User: The target is the BenC protein from Streptomyces.

Target sequence: MSTLSVEKLLEIMRATQGESADTSGLTEDVLDKPFTDLNVDSLAVLEVVTQIQDEFKLRIPDSAMEGMETPRQVLDYVNERLEEAA

Starting antibody Fv: VH: EVQLLESGGGLVQPGGSLRLSCAASGFTFSNSDISWVRQAPGKGLEWVSSIESDGSRIYYADSVKGRFTISRDNSKNTLYLQMNSLRAEDTAVYYCARDDAENRGDGDELDVWGQGTTVTVSS VL: QAVLTQPASLSASPGASASLTCTLRSGIRVNNKFIYWYQQKPGSPPQYLLRYFADRYKQQGSGVPSRFSGSKDASANAGILLISGLQSEDEADYYCMITHKGGRVFGGGTKLTVL

Expert: All structures here are predicted, and every outcome is computed from their interfaces rather than measured.

User: Numbering each chain sequentially, what does R to L at position 104 of VH do?

Expert: In CDR-H3, R104 only grazes target R59. The mutation is predicted to be tolerated, and the start remains the working design. Leucine brushes target Q53, while VL T99 loses its hydrogen bond to target E66. Neither side chain at 104 seems to contribute much here.

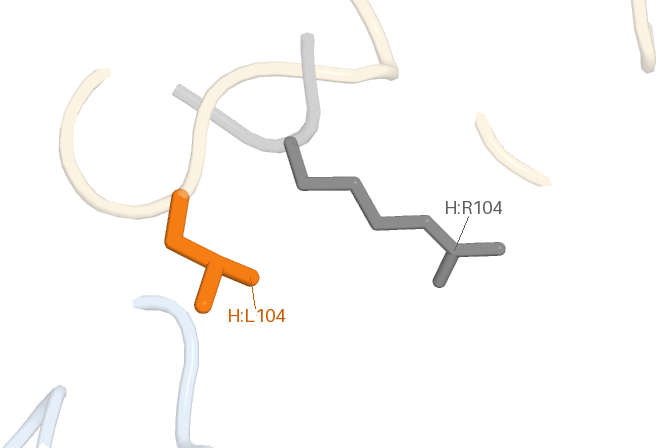
VH R to L at position 104, with the old side chain gray and the new orange; target residues, blue in other close-ups, are too distant to draw. The close-ups each come from a single predicted structure, whose polar contacts are dashed; the text follows the consensus of the predictions, so the two can differ.

User: What if that mutation comes with D to S at position 106 of VH?

Expert: D106, in the same loop, lightly contacts target Q53, I60 and D62. The pair ranks higher and becomes the working design. Serine retains only a slight contact with D62. Since leucine alone changes little, the gain probably comes from removing a negative charge beside that target aspartate.

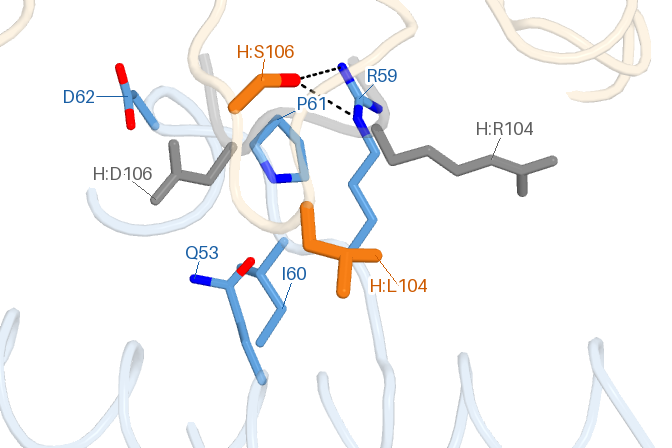
VH R to L at position 104 and D to S at position 106, with target Q53 and R59 through D62.

User: And in VL, F to Y at position 53 with R to A at position 56?

Expert: In CDR-L2, F53 rests against target S42, L43 and L46, and R56 forms a salt bridge with target E47. The ranking holds level, so neither is kept. Tyrosine preserves the leucine contacts and hydrogen-bonds to S42, perhaps offsetting the lost salt bridge and lost hydrogen bonds to target S63 and E66.

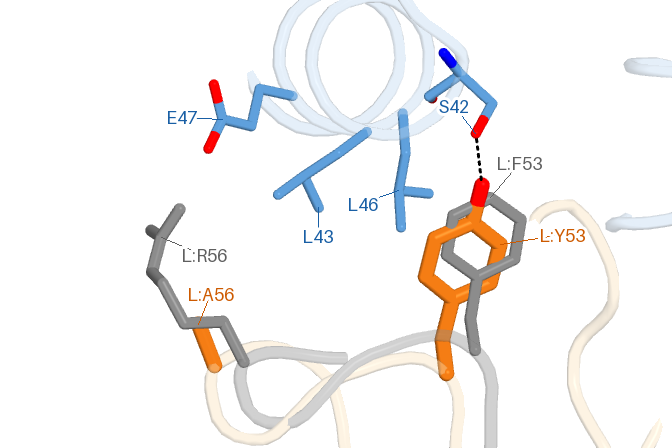
VL F to Y at position 53 and R to A at position 56, with target S42, L43, L46 and E47.

User: What about VH G to H at position 107 with VL F to M at position 53?

Expert: G107 in CDR-H3 skims target R59 and D62, while F53 covers target S42, L43 and L46. This design underperforms in silico. Histidine makes only glancing contacts, and methionine keeps the leucines but loses S42. Losing either the ring or glycine's flexibility could be responsible.

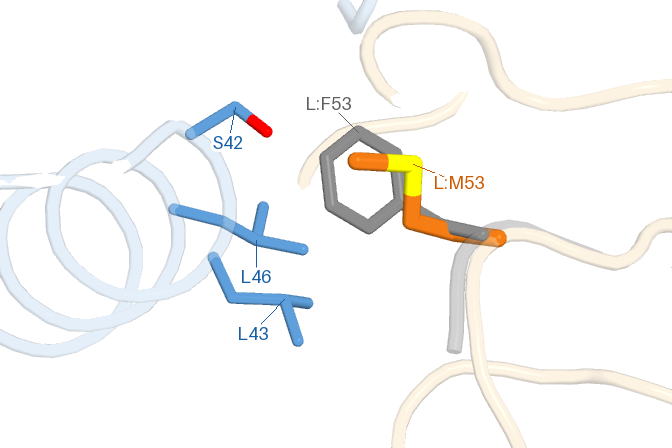
VL F to M at position 53, with target S42, L43 and L46.

User: VH E to W at position 52, plus VL Y to R at position 57?

Expert: E52 in CDR-H2 now scarcely reaches target R81, and Y57 in CDR-L2 lies across target L43, L46, E47 and T50. The modelled interface deteriorates. Tryptophan meets target P61 and R81, while arginine contacts L46 and hydrogen-bonds to T50. Reduced coverage of that helix may outweigh the additions.

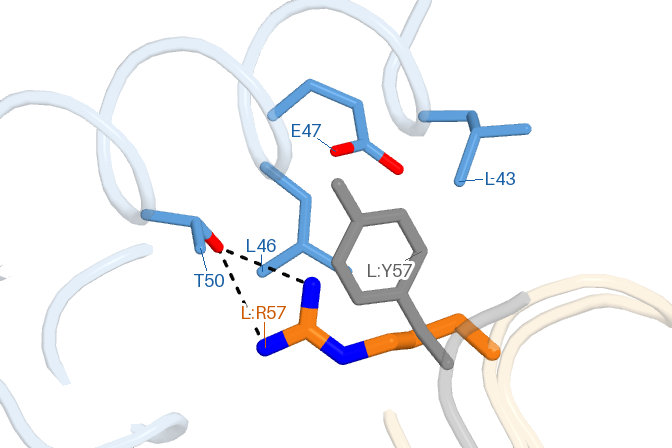
VL Y to R at position 57, with target L43, L46, E47 and T50.

User: How does VH D to R at position 108 fare with VL F to R at position 34?

Expert: D108 in CDR-H3 hydrogen-bonds to target S63, and F34 in CDR-L1 sits against target L46 and D62. Predicted binding is much weaker. VL R34 forms a salt bridge with D62 but leaves L46, and VH R108 gives up the S63 bonds. Either loss could matter.

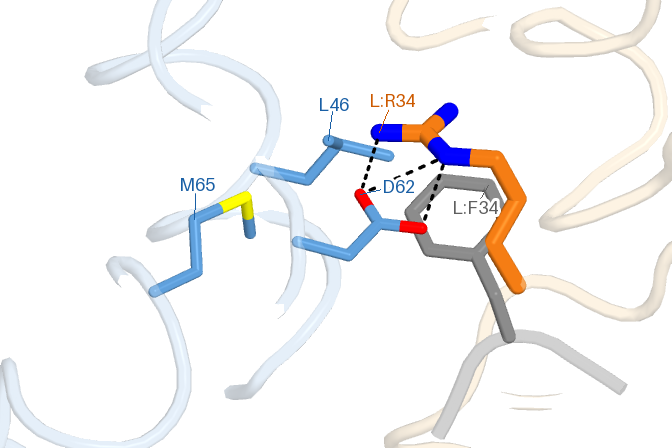
VL F to R at position 34, with target L46, D62 and M65.

User: In VH, E to I at position 52 and R to E at position 57?

Expert: E52 grazes target R81, while its CDR-H2 neighbour R57 forms salt bridges with target E80 and E84. The design ranks lower. Neither replacement holds a steady contact, plausibly in part because those glutamates repel the new one.

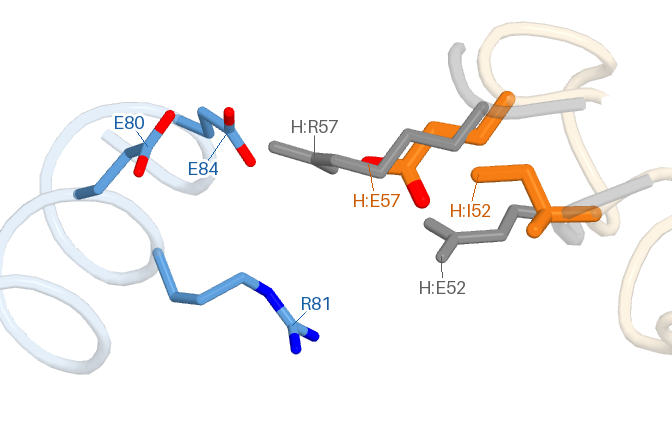
VH E to I at position 52 and R to E at position 57, with target E80, R81 and E84.

User: VH E to K at position 52, with VL T to V at position 99?

Expert: E52 is marginal at target R81, whereas T99 in CDR-L3 contacts target S63 and hydrogen-bonds to E66. The pair is predicted to be severely damaging. Lysine finds no stable partner. Valine keeps S63 but lacks the hydroxyl for E66, and VL H100 loses its backbone bond there too. That polar network may matter, though neither mutation is isolated.

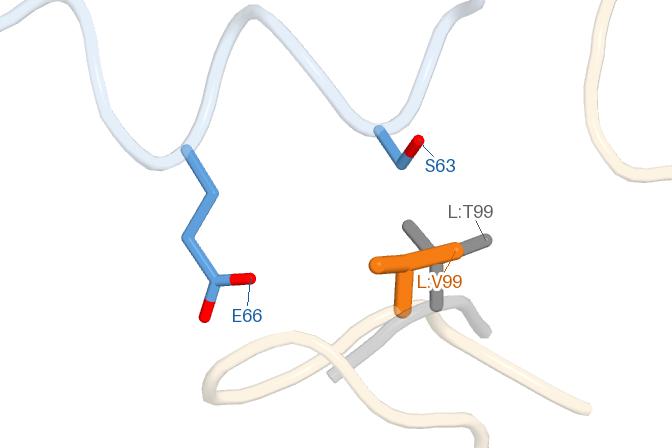
VL T to V at position 99, with target S63 and E66.

User: What about VL F to E at position 34 alone?

Expert: F34 presses against target L46 and D62. This design ranks far lower. The complex cannot be placed reliably, so its contacts are unknown. A carboxylate probably suits neither the hydrophobic leucine nor the negative aspartate.

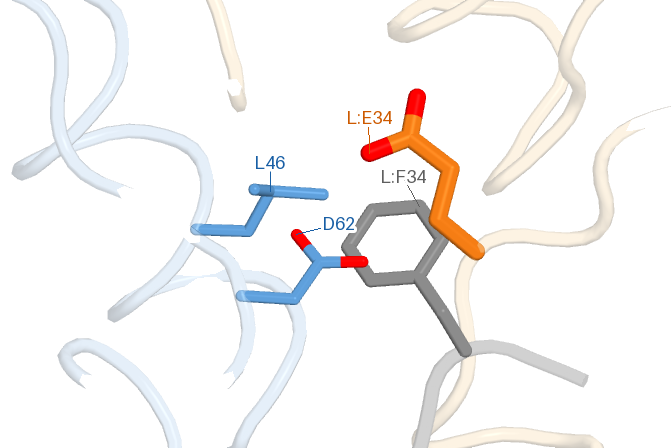
VL F to E at position 34, with target L46 and D62.

User: VH D to N at position 99, with VL F to L at position 53?

Expert: D99 in CDR-H3 brushes target R59, and F53 covers target S42, L43 and L46. Predicted binding is weaker. Asparagine hydrogen-bonds to R59 as neighbouring contacts reshuffle, while leucine hardly reaches L46. As with methionine, the missing ring is a plausible but unisolated cause.

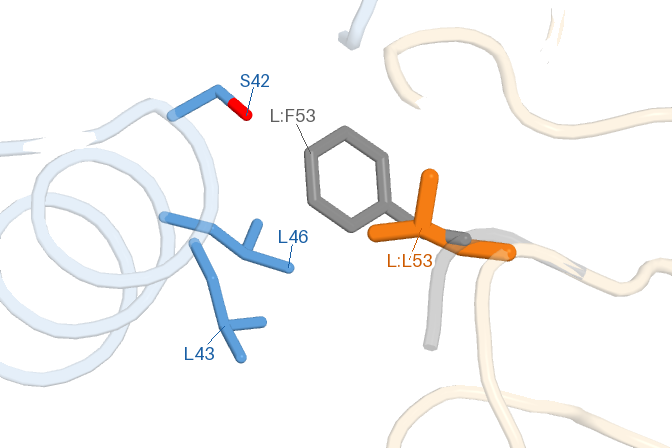
VL F to L at position 53, with target S42, L43 and L46.

User: In VL, Y to F at position 57 and K to Y at position 101?

Expert: Y57 spans target L43, L46, E47 and T50, and K101 in CDR-L3 hydrogen-bonds to target E66. The pair is predicted to be tolerated but is not carried forward. These contacts all persist, presumably because position 57 uses its ring and position 101 its backbone.

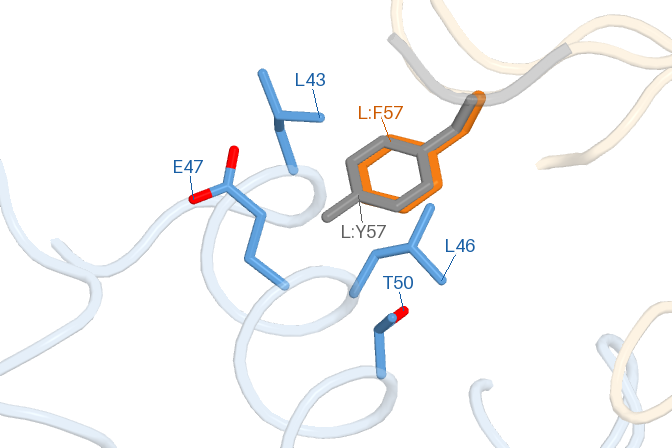
VL Y to F at position 57, with target L43, L46, E47 and T50.

User: VH R to G at position 57, plus VL F to V at position 34?

Expert: R57 pairs with target E80 and E84, and F34 contacts target L46 and D62. The modelled interface deteriorates sharply. Glycine loses the salt bridges, and the shorter valine reaches only D62. Both losses may contribute.

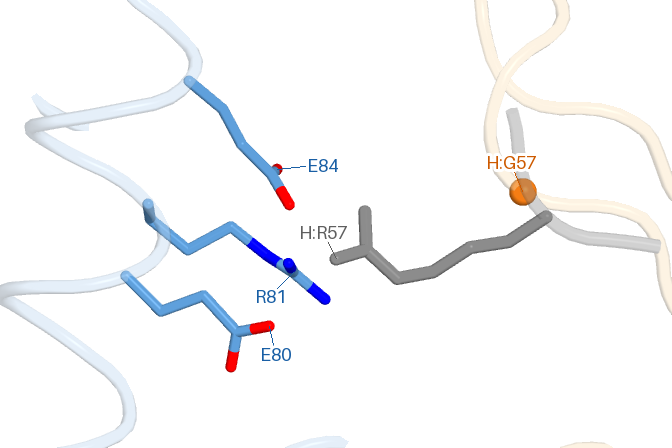
VH R to G at position 57, with target E80, R81 and E84.

User: VH I to M at position 34, with VL Y to F at position 57?

Expert: I34 in CDR-H1 has no steady target contact, and Y57 lies along target L43, L46, E47 and T50. The ranking is about the same, and the working design stands. Methionine also makes no lasting contact, and phenylalanine keeps the packing, again suggesting a dispensable hydroxyl.

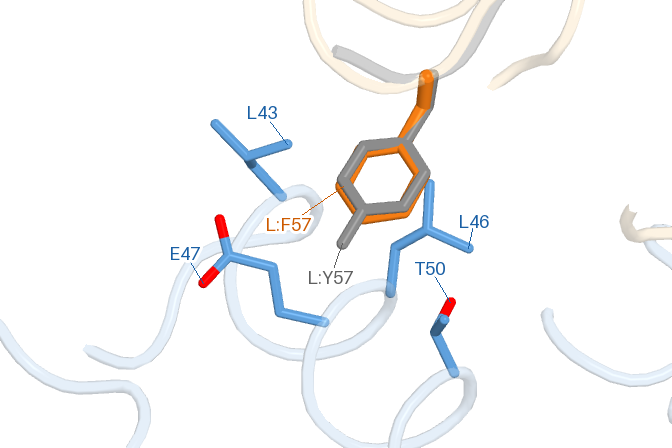
VL Y to F at position 57, beside target L43, L46, E47 and T50.

User: What about VH S to R at position 56?

Expert: S56 in CDR-H2 has no stable partner on the target. The mutant outperforms the working design in silico and replaces it. Arginine lies against target E84 and forms a salt bridge. Its reach and charge likely explain the gain, despite VH D54 now sitting near that same glutamate.

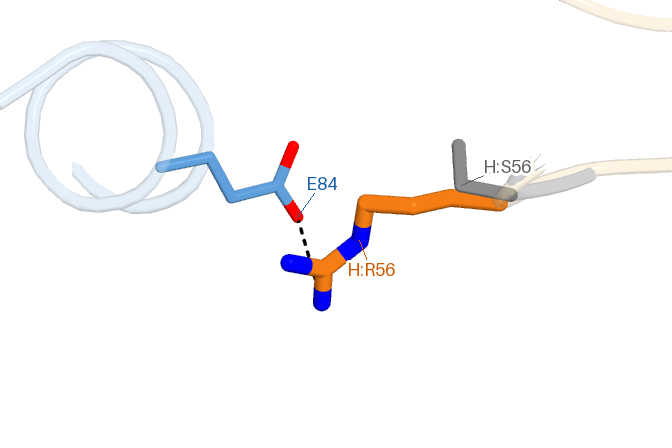
VH S to R at position 56, with target E84.

User: VH R to N at position 57, with VL Y to K at position 36?

Expert: R57 bridges target E80 and E84 and leans on R81, while Y36 in CDR-L1 hydrogen-bonds to target D62. The design ranks far lower. Asparagine merely grazes R81, and lysine forms a salt bridge with D62. That pairing apparently cannot make up for losing the arginine, the tyrosine ring, or both.

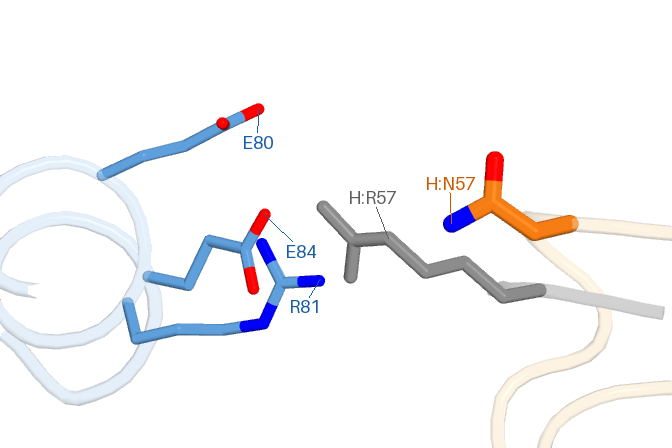
VH R to N at position 57, with target E80, R81 and E84.

User: VH R to K at position 56, plus VL Y to T at position 57?

Expert: VH R56 pairs with target E84, and Y57 covers target L43, L46, E47 and T50. Together the mutations are predicted to be damaging. Lysine hardly touches E84 despite its charge, and threonine retains only L46. Both replacements may be too short.

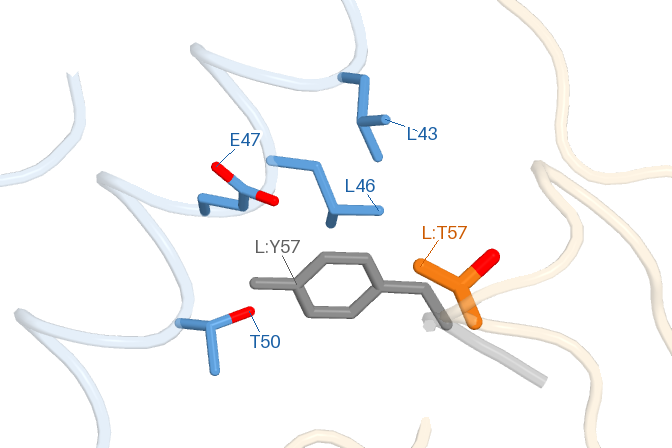
VL Y to T at position 57, with target L43, L46, E47 and T50.

User: In VL, R to A at position 56 and T to R at position 99?

Expert: VL R56 pairs with target E47, and T99 engages target S63 and E66. Predicted binding is much weaker. Alanine loses the salt bridge, and arginine hydrogen-bonds to S63 instead of E66. The alanine is tolerated alongside VL Y53, so position 99 is the likelier cause, though the backgrounds differ.

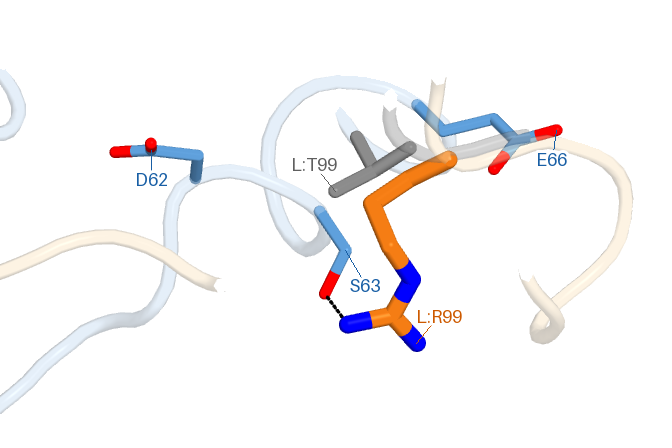
VL T to R at position 99, with target D62, S63 and E66.

User: In VH, D to T at position 99 and G to A at position 105?

Expert: Within CDR-H3, D99 grazes target R59, and G105 skims target Q53 and I60. The modelled interface improves, and both mutations are kept. Threonine still only brushes R59, and alanine has no steady contact. However, VH L104 gains packing against target Q53 and K57 and a backbone hydrogen bond to Q53, while VH A101 leaves R59. The pair may act by reshaping the loop.

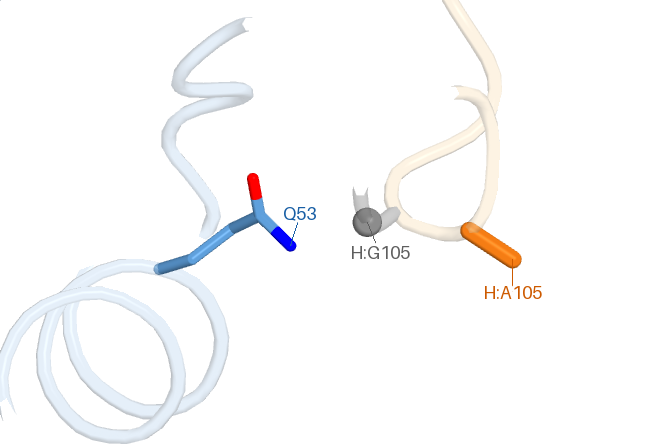
VH G to A at position 105, with target Q53.

User: Which design ranks highest overall?

Expert: It is this one: VH: EVQLLESGGGLVQPGGSLRLSCAASGFTFSNSDISWVRQAPGKGLEWVSSIESDGRRIYYADSVKGRFTISRDNSKNTLYLQMNSLRAEDTAVYYCARTDAENLASGDELDVWGQGTTVTVSS VL: QAVLTQPASLSASPGASASLTCTLRSGIRVNNKFIYWYQQKPGSPPQYLLRYFADRYKQQGSGVPSRFSGSKDASANAGILLISGLQSEDEADYYCMITHKGGRVFGGGTKLTVL

It ranks far above the start, with a confidently predicted interface. Its mutations are all in VH: S to R at position 56, D to T at position 99, R to L at position 104, G to A at position 105 and D to S at position 106.

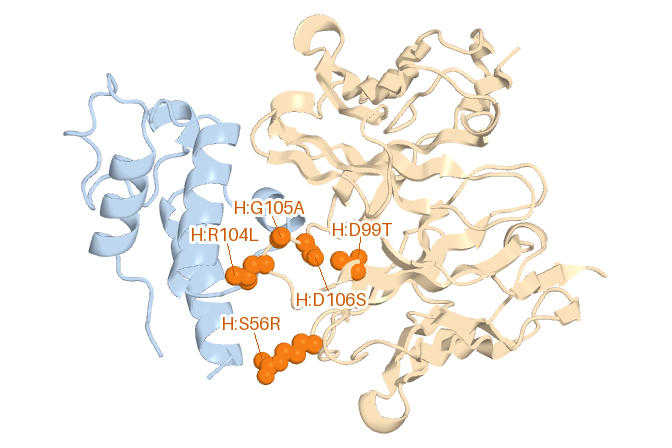
The final complex, with BenC pale blue, the binder pale orange and side chains that differ from the start as orange spheres.

User: What does BenC want from a binder?

Expert: The predictions favor aromatic rings at VL 34, 53 and 57 over the target's L43 and L46 patch, and arginines at VH 56 and 57 facing the acidic patch of target E80 and E84. Around target D62, S63 and E66, they favor retaining the hydrogen bonds of VL Y36, VH D108 and VL T99. In CDR-H3, they favor a small neutral residue at 106, and T99 with A105, a setting in which L104 packs against the target.

Designs rank lower when they replace those rings with charged or aliphatic side chains, remove either VH arginine, or lose the hydroxyl at VL 99. Most of this evidence comes from paired mutations, so the clearest single thing to avoid is an acid at VL 34, beside target L46 and D62.